A histidine in a surface loop is the most distinctive residue of this site, since HPr proteins use it to carry a phosphoryl group. The target was an HPr family phosphocarrier protein from the PVC group of bacteria, and the binder was a helical minibinder of 85 residues.

Target sequence: MPFVSRDIVVSNKLGLHARPAMQFVDLANQFASNITVRKAAIPAGANPDEQPAEDAVDADGKSVMQMIILAATEGTTLKIEAEGEDAEKAVRELAELFDSKFGEE

Starting binder: SIARRAVDAYRIEIEAYYAAGKNKEMVASVRQLIDYLAQGVFPDSPRIMHVLGETRATLEEHKNSPVIVMRLAKFLVSLYDDNAN

Predicted structure:
């Protein structure tokens, strides 16, 4: 099964709140691939009190509640992973949604 | 608006319970916010009603985690902000 992974940065000011989370999940559900989202490891020099890597939980990219629990804010680096026939298309389109800031500022 | 004021009041109440460590009261207030959005603000939106149902189930599953309950509360406020205007 094809497996594709890509890092993206949450660049919209309000982060992964209700509307972007629902947009992401709506798009993700159009693909047959399994889709997982998690926070990437914290870069060197990050504030120790903000180390989500140890507490990072994989989110099912097709579940709005799991995406919300992820708590991705502006500046967060996420890893989008897909496994399945359409994994490359899925990752590309989902990453484009982040790159376009979900149509927000 | 009346709805905006009600949602803001719920947000402030939930934040106060969170800061005070009053987890049962916090969860009860989140349930009330869900009910208010479902019955008073979005009764005719099938998609939002479905999402509120998922939120209710998630709340009951995670009610012993104040952090997750707070994330659900923030989601509910965002859901209102994004869809009531």
């Amino acid at each position: 099964m094809p497996f594709v992974s890509r890092d993206i940065v949450v660049s919209n000011k309000l982060g992964l709140h209700a509307r972007p989370a629902m947009q992401f999940v709506d798009l993700a559900n159009q693909f047959a691939s399994n889709i997982t989202v998690r926070k990437a490891a914290i870069p060197a020099g990050a504030n120790p009190d903000e180390q989500p890597a140890e507490d990072a939980v994989d989110a099912d990219g097709k579940s709005v509640m799991q995406m919300i629990i992820l708590a991705a804010t502006e500046g967060t680096t996420l890893k989008i992973e897909a496994e399945g026939e359409d994994a490359e298309k899925a990752v590309r389109e989902l990453a484009e949604l982040f790159d376009s800031k979900f149509g927000e500022e | 608006s009346i709805a905006r004021r009600a949602v803001d009041a719920y947000r402030i109440e939930i934040e106060a319970y969170y800061a005070a460590g009053k987890n049962k009261e916090m969860v009860a207030s989140v349930r009330q916010l869900i009910d208010y959005l479902a019955q008073g603000v979005f009764p005719d939106s099938p998609r939002i009603m479905h999402v509120l149902g998922e939120t209710r189930a998630t709340l009951e599953e995670h009610k012993n985690s104040p952090v997750i309950v707070m994330r659900l509360a923030k989601f509910l406020v965002s859901l209102y902000d994004d869809n009531a205007n």

Beside the target's His17 lay a helical stretch bearing Ala18, Arg19, Met22 and Asp26, and next to that a hydrophobic patch including Met65, Ile68 and Ile69. The starting binder faced this surface with its third and fourth helices. All structures and outcomes here were computed rather than measured, and each change in binding reflects how a prediction rated that variant's interface.

## Variant 1: Arg71→Phe

Arg71, on binder helix 4, hydrogen-bonded to the backbone of target Ile69 and lay against target Ile69 and Ala71. With phenylalanine in its place, the variant underperformed the starting design in silico by a wide margin and was dropped. No reliable binding pose emerged. A phenyl ring cannot donate a hydrogen bond to a backbone carbonyl, so the mutation probably removed a polar anchor.

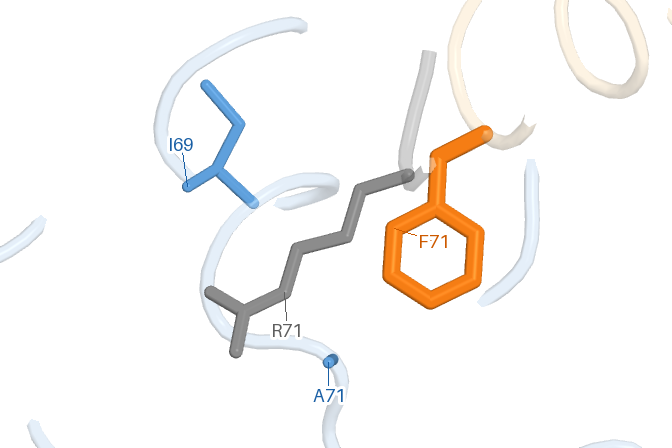
Arg71→Phe beside target Ile69 and Ala71, with the old side chain gray, the new one orange and target residues blue. Only one of the repeated predictions is pictured each time, with dashes for its possible hydrogen bonds; the text counts only contacts that most of the models share.

## Variant 2: Phe75→Ile

Isoleucine replaced Phe75 of binder helix 4, whose ring rested among target Ala18, Met65 and Ile68. In silico this variant underperformed badly, leaving the starting design as the running best. The binder could no longer be placed with confidence. A shorter, branched side chain presumably could not span the hydrophobic surface that the ring had covered.

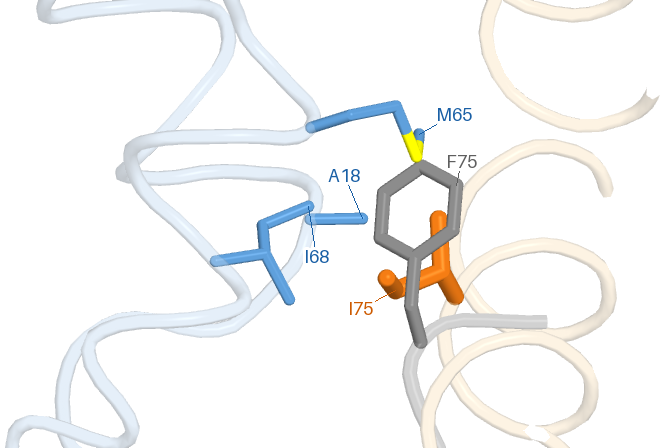
Phe75→Ile with target Ala18, Met65 and Ile68.

## Variant 3: Ala9→Ser

Ala9, on binder helix 1, had no consistent contact with the target. Its mutation to serine outperformed the starting design in silico and became the running best. Ser9 made no lasting contact either, so the interface did not explain the gain.

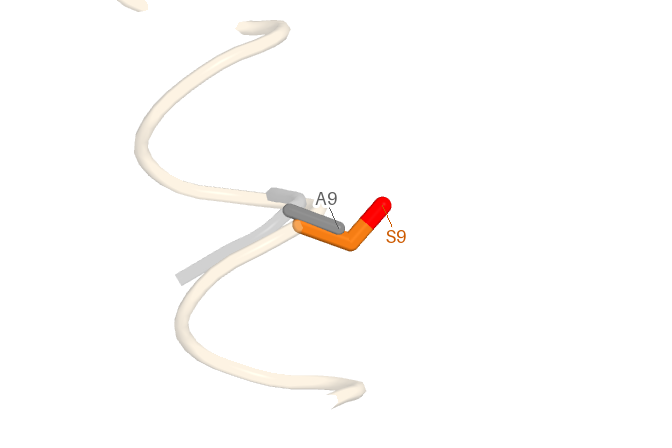
Ala9→Ser, with no target residue close enough to be drawn.

## Variant 4: Leu79→Met

Leu79 of binder helix 4, which only grazed target Ala18 and Met22, was changed to methionine. The variant heavily underperformed the running best in silico, and leucine stayed. Met79 brushed the same residues, leaving no obvious cause in the contacts. Leucine's less flexible shape may have supported the local packing better.

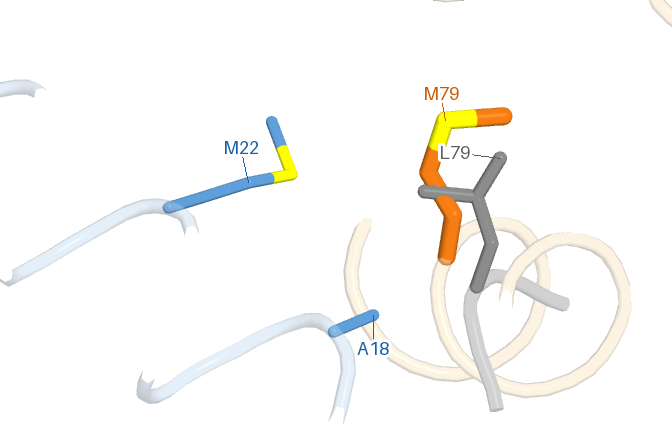
Leu79→Met near target Ala18 and Met22.

## Variant 5: Tyr17→Leu

Leucine was substituted for Tyr17, a residue of binder helix 1 without a stable target contact. The result matched the running best in silico and was not kept. Leu17 also stayed clear of the target, which fitted the lack of change.

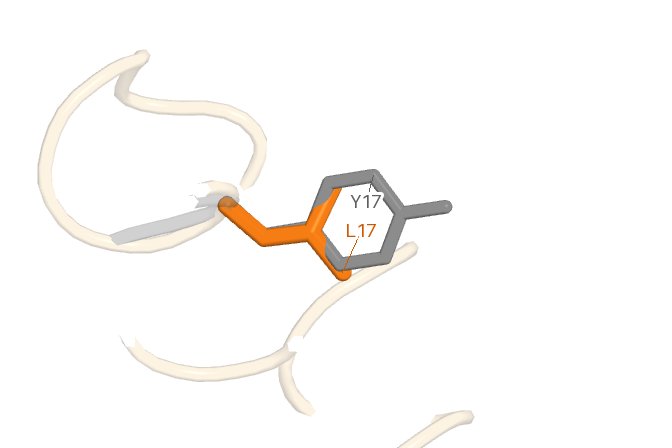
Tyr17→Leu, with no target residue near enough to show.

## Variant 6: Leu72→Phe

Leu72, on binder helix 4, made glancing contact with target Met65. Phenylalanine here underperformed sharply in silico and was rejected. The ring did press against target Met65 and Ile69, and binder His62 also reached Ile69, but binder Ser78 lost its hydrogen bond to the backbone of target Ala18. The added bulk may have shifted helix 4, gaining packing in one place at the cost of a polar contact farther along.

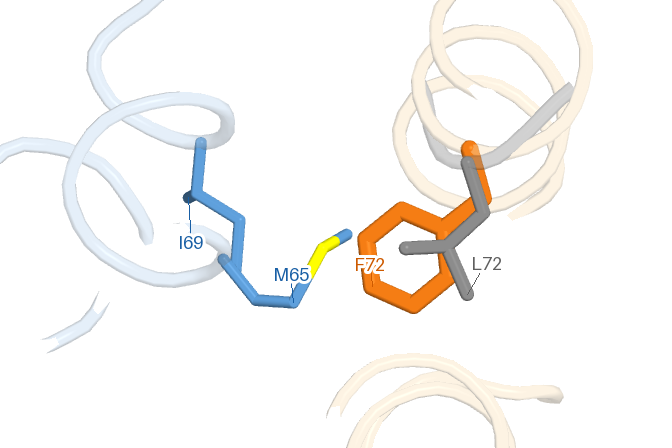
Leu72→Phe with target Met65 and Ile69.

## Variant 7: Arg47→Val

Arg47 of binder helix 3 lay along target Met22 and formed a salt bridge with target Asp26. When it became valine, the design greatly underperformed in silico, so arginine was retained. Val47 hardly reached Met22, and the salt bridge was gone. The position appeared to need arginine's length, its charge or both.

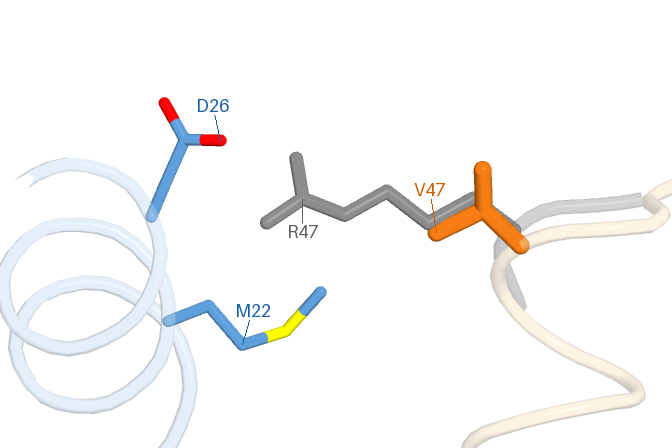
Arg47→Val with target Met22 and Asp26.

## Variant 8: Val51→Leu

Val51, on binder helix 3, skimmed target Met22 and Met65. Lengthening it to leucine gave a variant that outperformed in silico, and the mutation joined Ala9→Ser in the running best. Leu51 settled against target Met22 and Val64. The extra carbon probably let it fill hydrophobic space that valine had left open.

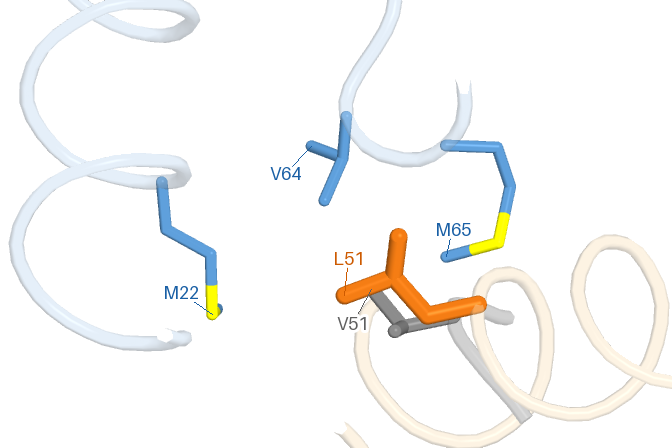
Val51→Leu among target Met22, Val64 and Met65.

## Variant 9: Thr55→Gln

Glutamine took the place of Thr55, which sat on binder helix 3 in faint contact with target Met65. This variant underperformed severely in silico and was discarded. Its pose was too uncertain for contacts to be read. A longer polar side chain may have been hard to accommodate beside methionine, which offers an amide little in return for shedding water.

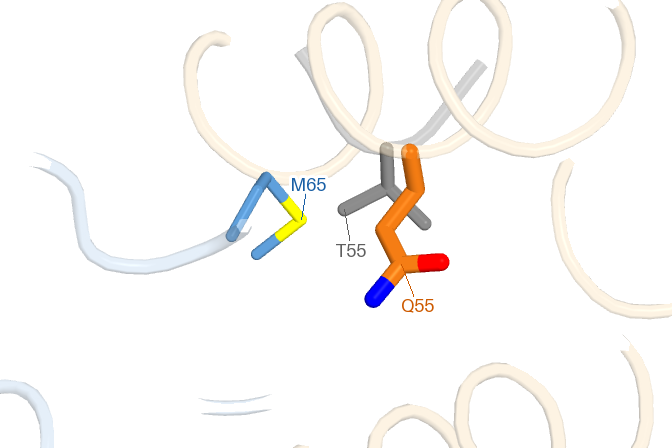
Thr55→Gln beside target Met65.

## Variant 10: Leu72→Met

Binder Leu72, still only brushing target Met65, was next mutated to methionine. The running best far outperformed this variant in silico and stood unchanged. Met72 packed against Met65, and binder Glu54 gained a hydrogen bond to target Ser63. However, binder Leu51 came away from target Met22, and binder Ser78 lost its hydrogen bonds to target His17 and the Ala18 backbone. As with phenylalanine, a longer reach here seemed to unseat other parts of the interface.

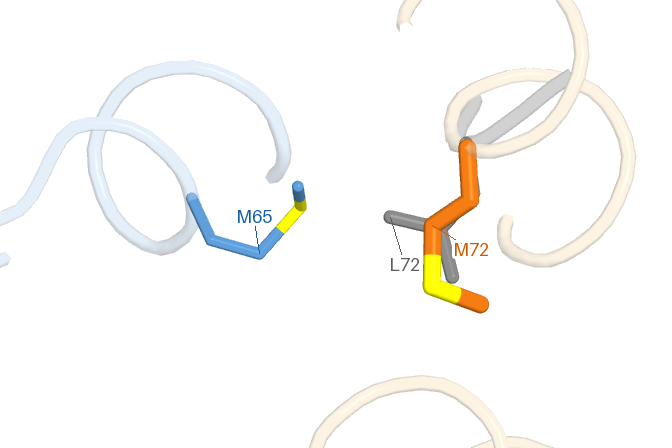
Leu72→Met beside target Met65.

## Variant 11: Ile68→Tyr

The binder's Ile68, early in helix 4, leaned on target Ile69. A tyrosine there performed about level with the running best in silico and was not adopted. Tyr68 kept the Ile69 contact, lay against target Glu54 and hydrogen-bonded to its backbone, which binder Arg71 now bonded to as well. Binder Ser78 meanwhile lost its bond to target His17. The position evidently had room for a ring, but the new contacts brought no net predicted benefit.

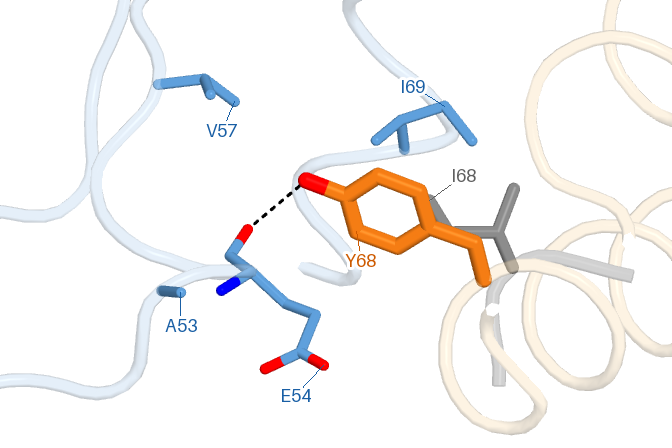
Binder Ile68→Tyr with target Ala53, Glu54, Val57 and Ile69.

## Variant 12: Ser78→Asn

Ser78 of binder helix 4 sat close against target Ala18, hydrogen-bonding to its backbone and to target His17. The asparagine variant underperformed by a large margin in silico and was set aside. Asn78 made only marginal contact with those residues, and binder Asp82 lost its hydrogen bond to the backbone of target Arg19. The amide was probably too large for a spot that fitted a hydroxyl.

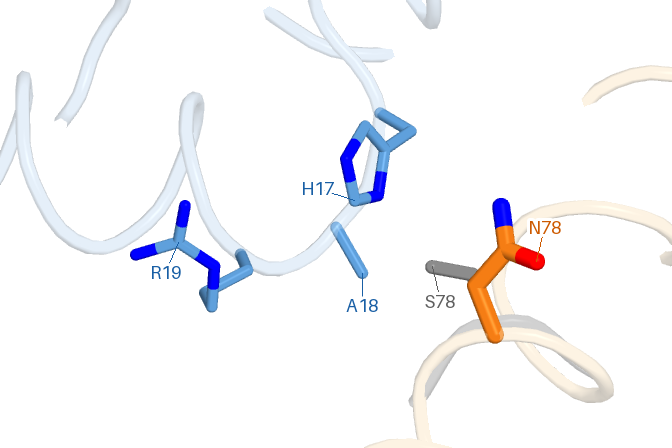
Ser78→Asn with target His17, Ala18 and Arg19.

## Variant 13: Phe75→Trp

In the running best, binder Phe75 touched target Ala18, Val64, Met65 and Ile68. Enlarged to tryptophan, it underperformed in silico, and phenylalanine remained. Trp75 kept all those partners and added target Met22, so lost contacts were not the explanation. Taken with the larger drop for isoleucine, this suggested a pocket suited to an aromatic ring of phenylalanine's size.

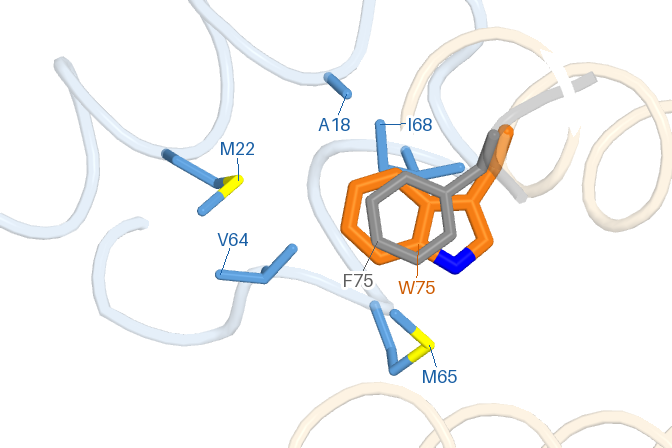
Phe75→Trp among target Ala18, Met22, Val64, Met65 and Ile68.

## Variant 14: Arg71→Lys

Lysine replaced binder Arg71, which still touched target Ile69 and Ala71 and bonded to the Ile69 backbone. By now the arginine also formed a salt bridge with target Asp55 and lay near the like charge of target Lys39. The two designs were comparable in silico, and arginine was kept. Lys71 preserved the salt bridge, hydrogen bond and packing without the close approach to Lys39. Unlike phenylalanine, both residues offer a long, positively charged hydrogen-bond donor, which was probably what mattered.

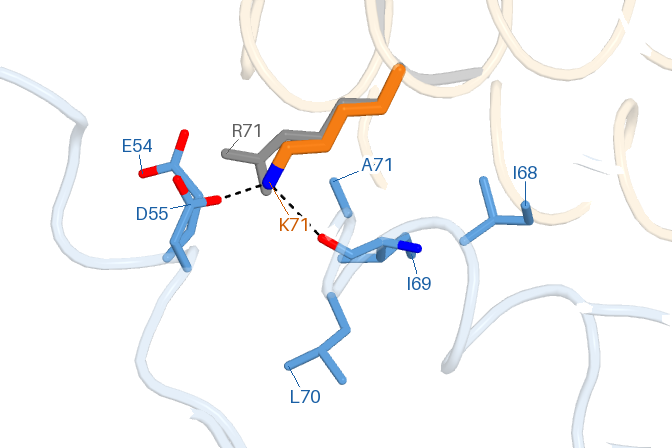
Arg71→Lys with target Glu54, Asp55, Ile68, Ile69, Leu70 and Ala71.

## Variant 15: Ala38→Gly

Ala38, on binder helix 2, had no persistent target contact and was trimmed to glycine. Performance in silico was essentially unchanged, and the mutation was not carried forward. Gly38 was likewise off the interface. Glycine tends to destabilize helices, but no such cost showed in the predicted binding.

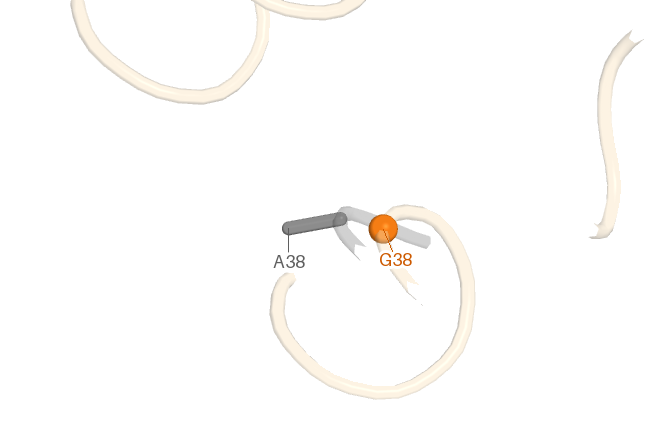
Ala38→Gly, with no target residue within drawing range.

## Variant 16: Ser78→Gln

Binder Ser78, hydrogen-bonded to target His17 and the Ala18 backbone, was this time changed to glutamine. In silico the variant strongly underperformed, and serine stayed. Gln78 rested on Ala18 but made neither bond, and binder Asp82 again lost its hold on the backbone of target Arg19. Both amides thus appeared to push this end of helix 4 out of position.

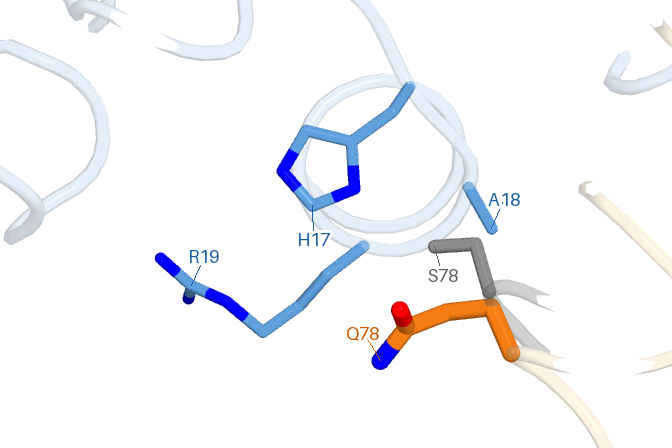
Ser78→Gln with target His17, Ala18 and Arg19.

## Variant 17: Thr55→Ile

Binder Thr55, at the fringe of target Met65, became isoleucine. The variant roughly tied with the running best in silico and was not taken up. Ile55 and binder Leu51 both packed against Met65, while binder His62 reached target Ile69 and binder Val67 reached target Pro52. In exchange, binder Phe75 left target Val64 and Met65, and binder Ser78 lost its bond to target His17. Isoleucine shares threonine's β-branched shape, which may explain why it was tolerated where glutamine was not.

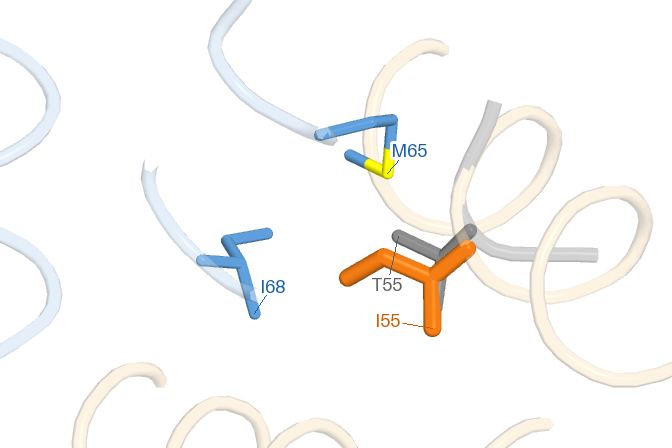
Thr55→Ile with target Met65 and Ile68.

## Variant 18: Asp82→Glu

Asp82, near the end of binder helix 4, lay against target Arg19 and hydrogen-bonded to its backbone. Glutamate at this position underperformed in silico, so aspartate was retained. Glu82 kept the backbone bond and added one to target His17, but no longer packed against Arg19. Since the charge was the same, the extra methylene probably made for a poorer fit.

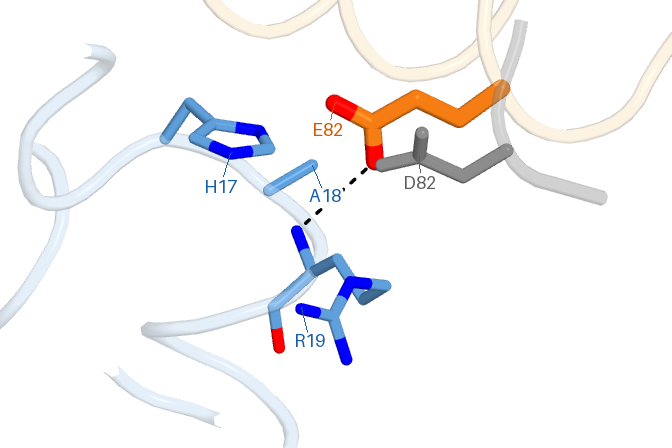
Asp82→Glu with target His17, Ala18 and Arg19.

## Variant 19: Asn83→Phe

Asn83 of binder helix 4 had no regular partner on the target. With phenylalanine there, the variant outperformed the running best in silico and replaced it. Phe83 lay across target Arg19 and Met22. Binder Val67 also reached target Pro52, and the backbone of binder Asp82 gained a hydrogen bond to Arg19, although binder Ser78 lost its bond to target His17. The ring likely extended the interface by covering methionine and the aliphatic part of arginine.

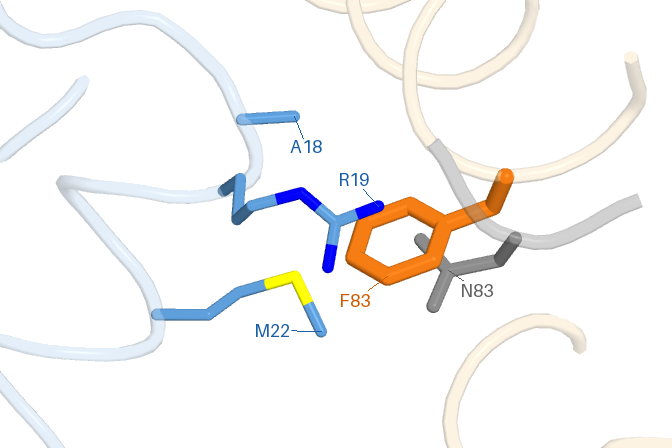
Asn83→Phe with target Ala18, Arg19 and Met22.

## The final design

The overall best design carried Ala9→Ser/Val51→Leu/Asn83→Phe. It far outperformed the starting binder in silico, and its interface was predicted with confidence.

Final binder: SIARRAVDSYRIEIEAYYAAGKNKEMVASVRQLIDYLAQGVFPDSPRIMHLLGETRATLEEHKNSPVIVMRLAKFLVSLYDDFAN

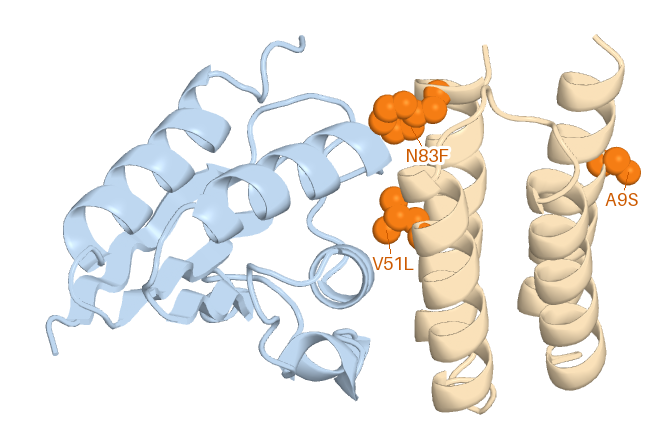
The whole final complex, with the target pale blue, the binder pale orange and the side chains that differ from the start as orange spheres.

## What this target wants from a binder

The predictions favored a closely fitted hydrophobic center. On the binder, that meant phenylalanine at 75 against target Ala18, Met65 and Ile68, leucine at 51 against target Met22 and Val64, and phenylalanine at 83 over target Arg19 and Met22. Leucine was preferred at binder positions 72 and 79 despite its light contacts. Serine at 9 was also favored, for no reason visible at the interface.

Around that center, the predictions favored polar anchors: binder Arg47 paired with target Asp26, and arginine or lysine at 71 reaching target Asp55 and the Ile69 backbone. Near target His17 they favored short side chains, with binder Ser78 and Asp82 bonding to the backbones of target Ala18 and Arg19. The Ser78 bond to His17 appeared dispensable, whereas every variant that lost the bond to Ala18 fared far worse.

The changes to avoid, by these predictions, were hydrophobic replacements for the binder's charges at 47 and 71, longer side chains at 72, 78 and 82, isoleucine or tryptophan at 75, methionine at 79 and glutamine at 55. Added contacts alone were a poor guide, and extra bulk improved predicted binding only where it reached open hydrophobic surface and left the backbone anchors in place.